Biochemist: How does a binder cover exposed hydrophobic side chains when lysines stand all around them? That is the problem at this site on a Fis family transcriptional regulator from Rheinheimera.

The target sequence is: MKLTKTCRKIDGYIQKAVAVVEEQAKAEIEGFVSLSYTASFNHFPASLRVICLFTDDNALATAKTSGAEQLLQKWVHKQMFKVGFVLKDARNNVILQSVTDTAGTTTLN

The starting 83-residue minibinder is: NEEEEEEAIAGTFQSKSDVREEIAKLSLEVLRRALRLMIYQLDYYLEMLEEEGEGELSEEDVKTIENARKYIRFLAELVREKQ

Folding the sequences together gives this model.
């Protein structure tokens, strides 16, 4: 696989990008807790899922109606582009969840 | 599928030269779509930079723009060669 040699580099790039988004979200989005992500090298960057965790179901619902979801999508798109990856439609890559739903992490081996 | 292939090609503009050799082997149709996607996405990135801080670009932003432009030129040359 020609892209297998870059698996660890891709993980490092994703980590850099999402760290910036997480910092910005903690500062600007009410109810936001943390970011995690999953990705499959075979289908990257389309496979990227950035999981944005919110404190409870009410905070999650507010984020979806307040424009925070769109803002997270814009920030993820921008930061991924800065590290060299184009997300065709960040709406497919950004997932909002409450604390009771998940705490996903990403490991590329 | 075409969308995943297109994104993978566009998402490698900071890739090693070995990946670029494999990109050169792709079909004209795939390369045309990747080129259009890269141009659109670079324009979008530039618009976001203007919204945030007009007239002042970080060293990282300059490098990102340069790398994207070089990759667009690379794709455009491949498209021209295969037409």
């Amino acid at each position: 696989m020609k892209l297998t040699k870059t698996c660890r580099k891709i993980d490092g790039y994703i980590q850099k990008a999402v760290a910036v988004v997480e910092e910005q979200a903690k500062a600007e989005i009410e109810g936001f807790v943390s970011l995690s992500y999953t990705a499959s090298f075979n289908h990257f960057p389309a496979s990227l899922r950035v999981i944005c965790l919110f404190t409870d179901d009410n905070a999650l619902a507010t984020a979806k109606t307040s424009g925070a979801e769109q803002l997270l999508q814009k920030w993820v798109h921008k930061q991924m582009f800065k590290v060299g990856f184009v997300l065709k439609d960040a709406r497919n890559n950004v997932i909002l969840q409450s604390v009771t739903d998940t705490a996903g992490t990403t490991t590329l081996n | 599928n075409e969308e995943e292939e297109e994104e993978a090609i566009a998402g490698t503009f900071q890739s090693k030269s070995d990946v670029r050799e494999e990109i050169a082997k792709l079909s004209l149709e795939v390369l045309r779509r990747a080129l259009r996607l890269m141009i659109y996405q670079l324009d979008y990135y530039l618009e976001m930079l203007e919204e945030e801080g007009e007239g002042e670009l970080s060293e990282e932003d300059v490098k990102t723009i340069e790398n994207a432009r070089k990759y667009i030129r690379f794709l455009a040359e491949l498209v021209r060669e295969k037409q």

Structural biologist: Every structure and verdict here reflects how a predictive model sees the interface; none is a laboratory measurement. Each candidate makes replacements in the binder and is compared with the incumbent, the best design so far.

Biochemist: What does F13Y do?

Structural biologist: The binder's loop residue F13 rests against target F81 and G84. The calculation is indifferent, so the incumbent stays. Tyrosine keeps the G84 contact and hydrogen-bonds to the F81 backbone, apparently an even trade for packing.

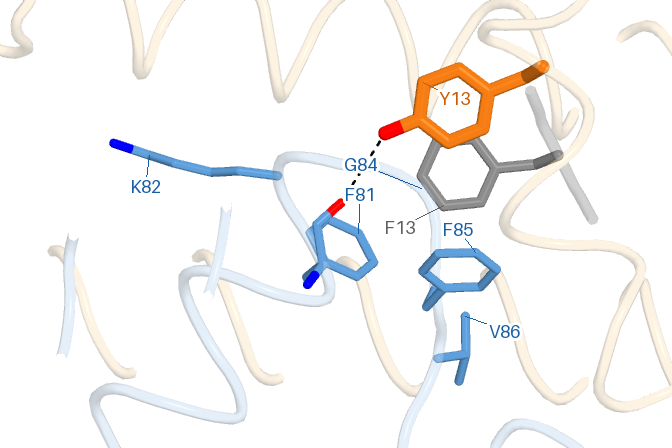
F13Y beside target F81 and G84, with the old side chain gray, the new one orange and target residues blue. The close-ups each come from a single predicted structure, whose polar contacts are dashed; some don't hold up in repeat predictions, and the text doesn't count them.

Biochemist: And Y45W?

Structural biologist: Y45, on the binder's third helix, lies against target K78, F81 and K82. The calculation disfavors tryptophan and finds no reliable pose. The larger ring may not fit there.

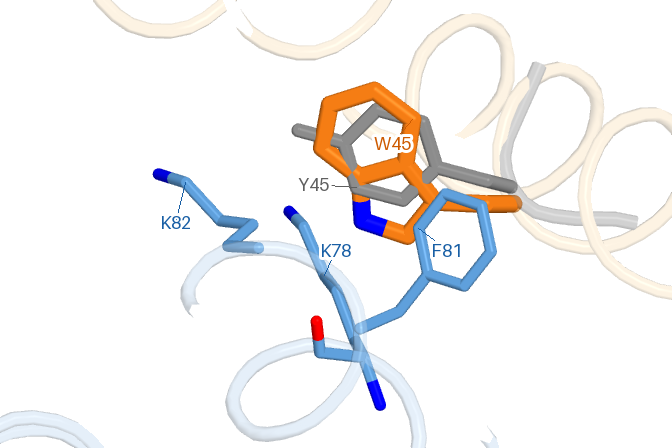
Y45W overlaid on the earlier pose, near target K78, F81 and K82.

Biochemist: What about A8I+Y44F+L49F?

Structural biologist: Binder Y44 contacts target H77, while A8 grazes target F44 and P45, and L49 grazes target K78. This candidate is disfavored. Its placement is uncertain, so contacts cannot explain why.

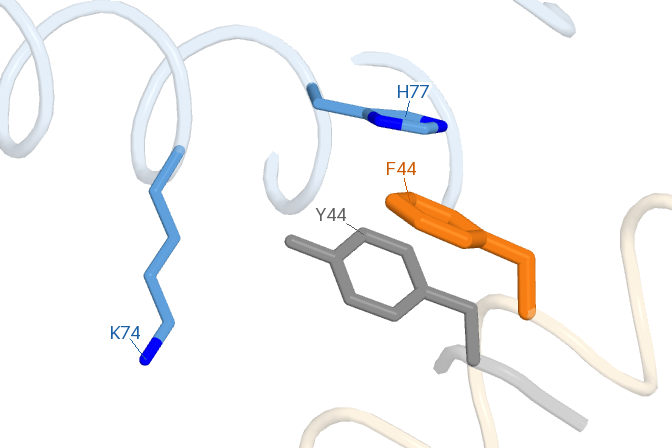
Y44F beside target K74 and H77.

Biochemist: How does E7Q+Y45W+E60L fare?

Structural biologist: Binder E7 touches target P45, A46 and K88, hydrogen-bonding to that lysine's backbone. Y45 covers target F81, and E60 pairs with target K82. The combination is disfavored, without a dependable pose. Y45W alone might account for that.

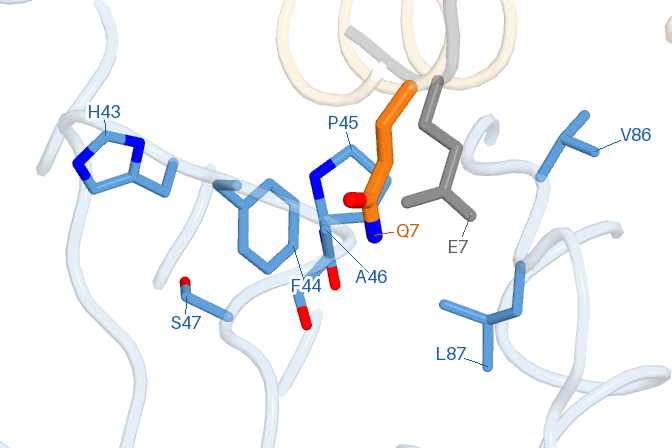
E7Q overlaid on the earlier pose, near target P45 and A46.

Biochemist: And Q41A?

Structural biologist: Q41, on the binder's third helix, hydrogen-bonds to target H77 and touches F81 and V86. Alanine is strongly favored and gives a new incumbent. It loses the hydrogen bond but keeps both hydrophobic contacts, and binder L37 gains target K88. A small side chain probably lets the helix settle more snugly.

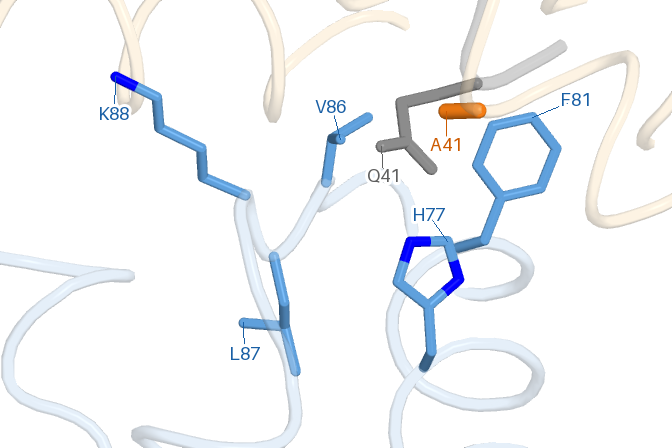
Q41A among target H77, F81 and V86.

Biochemist: What happens with A10V+Y44T?

Structural biologist: Binder A10 now only brushes target V86, and Y44 leans on target H77. The calculation strongly disfavors the pair. Valine reaches V86 and threonine retains H77, but binder E7 loses its hydrogen bond to target K88. Both newcomers are beta-branched, which may strain their helices.

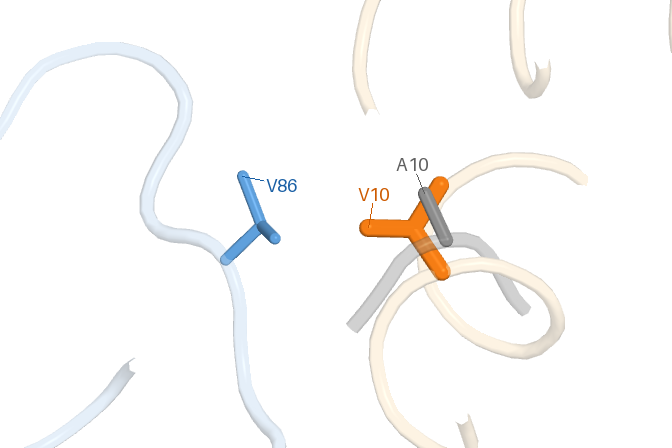
A10V beside target V86.

Biochemist: And L37Q+T64S?

Structural biologist: Binder L37 contacts target V86 and K88; T64, on the fourth helix, meets target F81. This is strongly disfavored. Serine keeps F81 and bonds to the target's K82 backbone, but glutamine hardly reaches K88, and binder E7's hydrogen bond disappears. Losing leucine's hydrophobic cover plausibly matters, although binder M38 picks up V86.

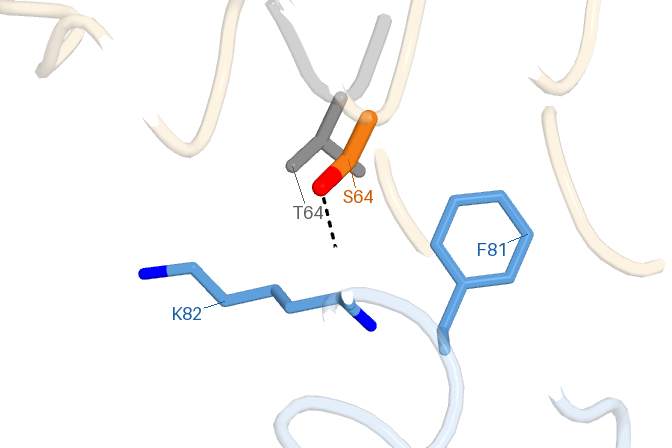
T64S beside target F81 and K82.

Biochemist: What of G11E+Q14A+Y44L?

Structural biologist: Binder G11 skims target G84 through V86, Q14 touches target G84, and Y44 meets target H77. The trio is strongly disfavored. Alanine adds target Y13, leucine keeps H77 and glutamate grazes F85, but the pose shifts and binder E7's hydrogen bond goes. Perhaps glutamate needs room that glycine does not.

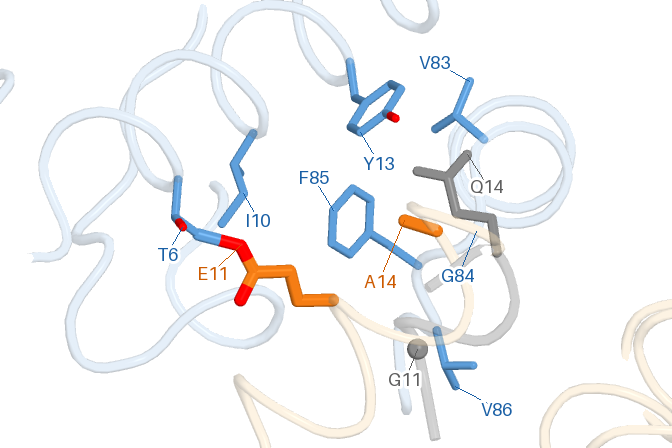
Q14A and G11E near target Y13, G84, F85 and V86.

Biochemist: How about A41P+Y44E?

Structural biologist: Binder A41 sits on target F81 and V86, with Y44 on target H77. The calculation strongly disfavors this and cannot place the binder reliably. Proline likely disrupts the helix, though its effect is not isolated.

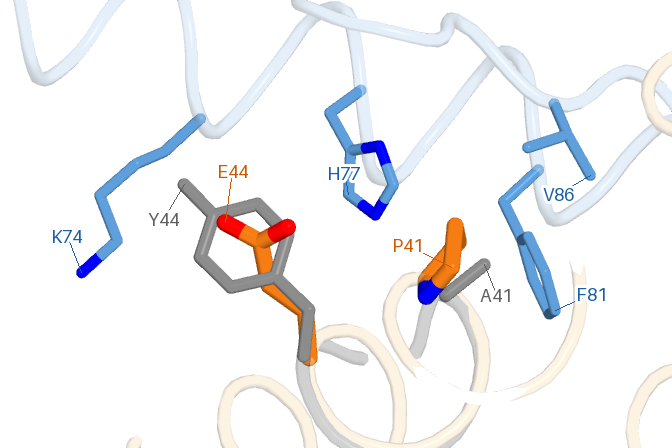
A41P and Y44E near target H77, F81 and V86.

Biochemist: And S17L+Y71R?

Structural biologist: Neither S17 in the binder's loop nor Y71 on its fourth helix touches the target consistently. The pair is strongly favored and becomes the incumbent. Leucine nestles against target K9, I10, Y13 and F85, while arginine makes no lasting contact. Binder G11 gains a backbone hydrogen bond with target V86, E5 meets target H43, and E7 trades its hydrogen bond for a salt bridge with target K88. Leucine may anchor the loop on a hydrophobic patch, but arginine could contribute indirectly.

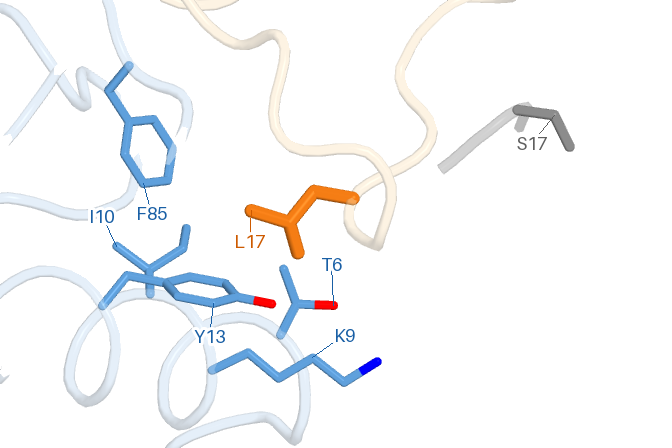
S17L near target K9, I10, Y13 and F85, with the old binder overlaid on the new pose.

Biochemist: What does K16I do?

Structural biologist: The binder's loop residue K16 lightly touches target K9 and Y13. Isoleucine is disfavored. It presses against both, but binder Q14 loses its packing against target G84, suggesting that the added contact disturbs the loop.

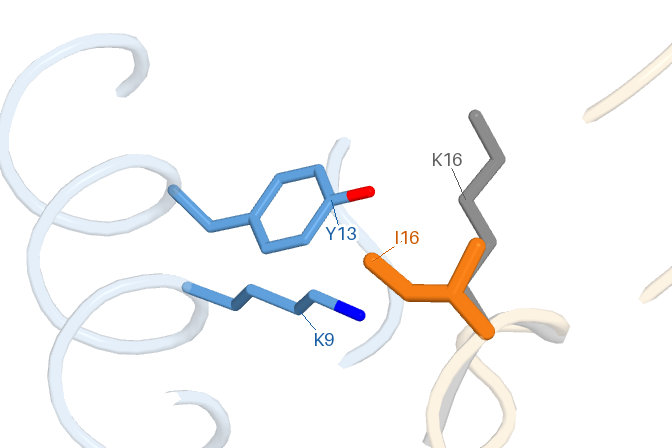
K16I beside target K9 and Y13.

Biochemist: And E5R+Y44L+M48I?

Structural biologist: Binder E5 contacts target H43, Y44 contacts target H77, and M48 spans target K74 and K78. The calculation favors this set, making it the incumbent. Arginine lets go of H43, while leucine and isoleucine keep their predecessors' partners. Binder A41's backbone gains a hydrogen bond to H77, although L17 loses target I10 and T64 loses a hydrogen bond to target K82. The aliphatic pair may seat the helix better, but no replacement can be credited individually.

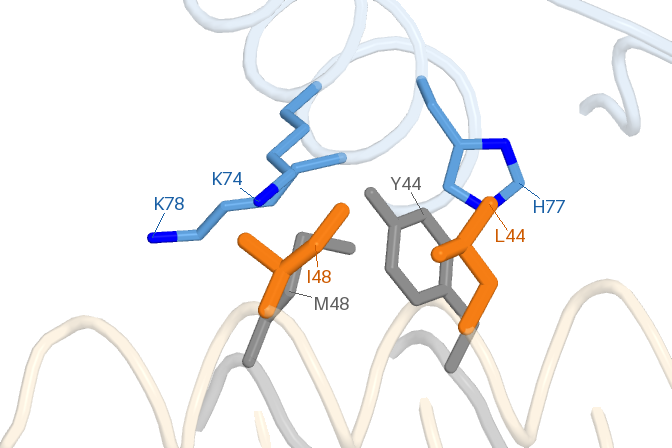
M48I and Y44L beside target K74, H77 and K78.

Biochemist: What about F13V+L17W+Y45W?

Structural biologist: Binder F13 now covers target F81 and G84 through V86. L17 meets target K9, Y13 and F85, and Y45 meets target K78, F81 and K82. The candidate is strongly disfavored, with no trustworthy pose. Resizing three packing residues together probably spoils the fit.

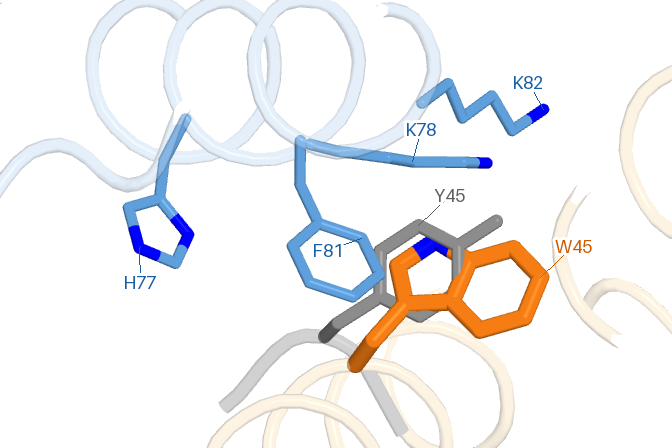
Y45W near target K78, F81 and K82.

Biochemist: And E7D?

Structural biologist: E7, on the binder's first helix, forms a salt bridge with target K88. Aspartate is neither favored nor disfavored, so glutamate stays. The bridge survives, suggesting either acid serves, though binder R33 comes near the like-charged K88.

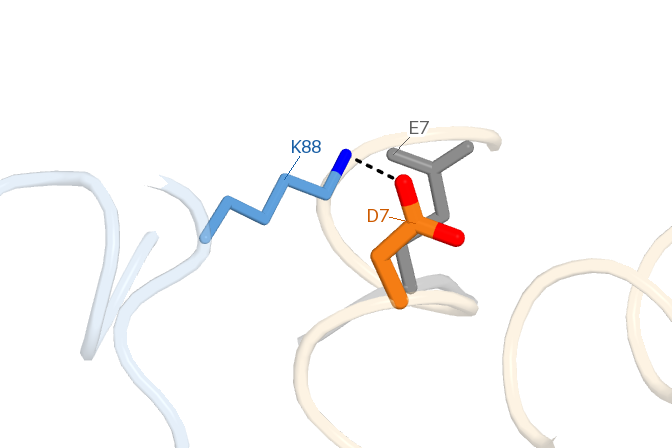
E7D beside target K88.

Biochemist: How does E7Y+A8I+A41W fare?

Structural biologist: Binder E7 pairs with target K88, A8 grazes target F44 and P45, and A41 fits against target H77, F81 and V86. The calculation strongly disfavors the set. Tyrosine bonds to the target's V86 backbone, isoleucine meets target H43 through P45, and tryptophan extends to target L87 through D89. However, the salt bridge goes, binder L37 loses V86, and binder M38 loses F81. The added bulk may wedge the helix away.

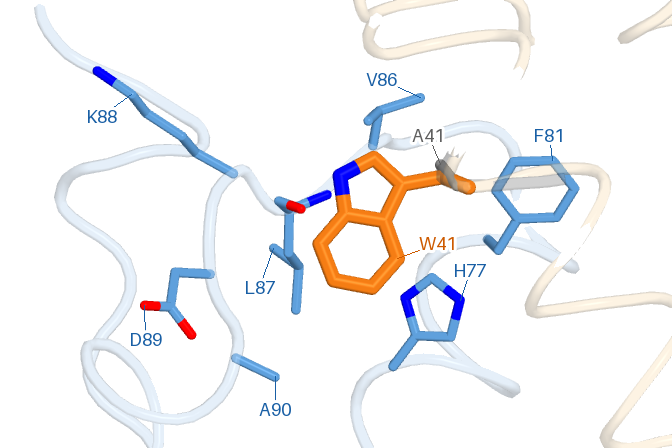
A41W among target H77, F81 and V86 through A90.

Biochemist: And L44D+E51I+A68S?

Structural biologist: Binder L44 touches target H77, E51 pairs with target K74, and A68 meets target F81. This is disfavored. Aspartate and serine keep their partners, but isoleucine forfeits the salt bridge. Binder M38 loses F81, and E52 trades packing against target K78 for a hydrogen bond to target W75. Lost charge pairing and added polarity beside F81 are plausible costs.

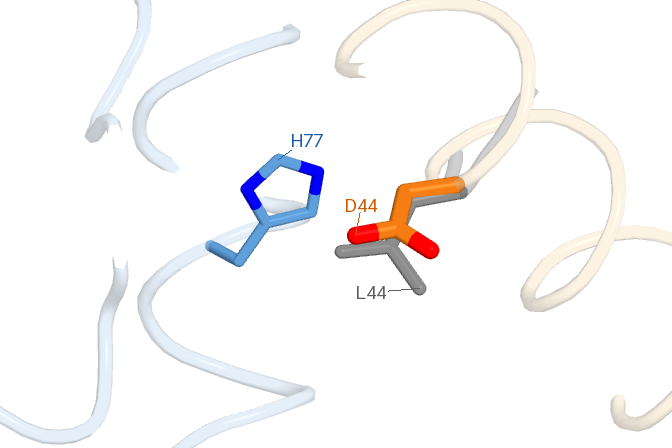
L44D beside target H77.

Biochemist: What happens with G11E+K16F+M38I?

Structural biologist: Binder G11 shares a backbone hydrogen bond with target V86, K16 brushes target K9 and Y13, and M38 covers target F81 and V86. The calculation disfavors these replacements. Glutamate and phenylalanine find no stable partner, and isoleucine keeps only V86. Binder Q14 loses its backbone bond to target G84, and L17 leaves K9 and Y13, so the loop seems to peel away.

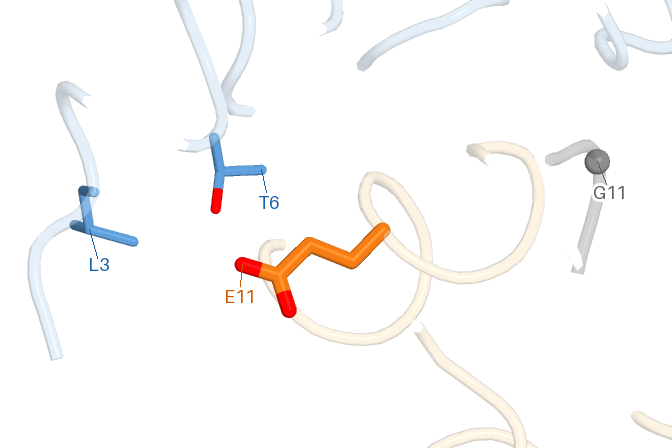
G11E near target L3 and T6, with the old binder overlaid on the new pose.

Biochemist: And A8K+D61E?

Structural biologist: Binder A8 skims target F44 and P45, and D61 pairs with target K82. The calculation has no clear preference, so the incumbent stands. Lysine makes only glancing contacts, and glutamate drops the salt bridge. Binder Y45 also loses K82, but T64 bonds to that lysine's backbone, perhaps compensating.

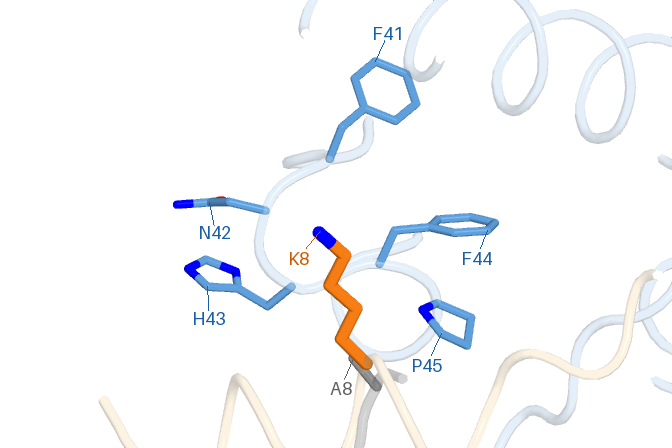
A8K near target F41 through P45.

Biochemist: Which design comes out best overall?

Structural biologist: The one carrying E5R+S17L+Q41A+Y44L+M48I+Y71R, strongly favored over the start and with a confidently predicted interface: NEEEREEAIAGTFQSKLDVREEIAKLSLEVLRRALRLMIYALDLYLEILEEEGEGELSEEDVKTIENARKRIRFLAELVREKQ

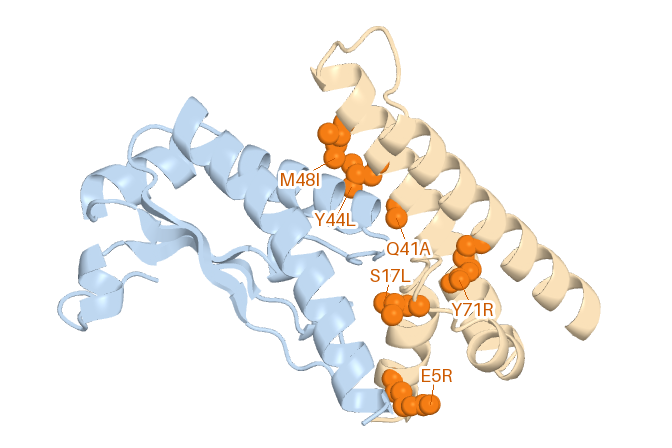
The final complex, with the target pale blue, the binder pale orange and side chains that differ from the start as orange spheres.

Biochemist: So what does this target want from a binder?

Structural biologist: The predictions favor hydrophobic cover over target F81 and V86, supplied by binder F13, L37, M38, L42, Y45 and A68 around a small A41, the clearest individual gain. They favor a loop with leucine at binder position 17 against target Y13 and F85, while the backbones of binder G11, F13 and Q14 pair with target V86 and G84. Aliphatic side chains suit binder positions 44 and 48 in the best combination. Around the edge, acids at binder positions 7, 51, 52 and 60 meet target K88, K74, K78 and K82, respectively.

The predictions argue against tryptophan at binder position 45 and isoleucine at 16. Less certainly, because these come in combinations, they discourage tryptophan or proline at 41, glutamate at 11 and glutamine at 37. Extra contacts tend not to pay when they displace the central packing or the loop.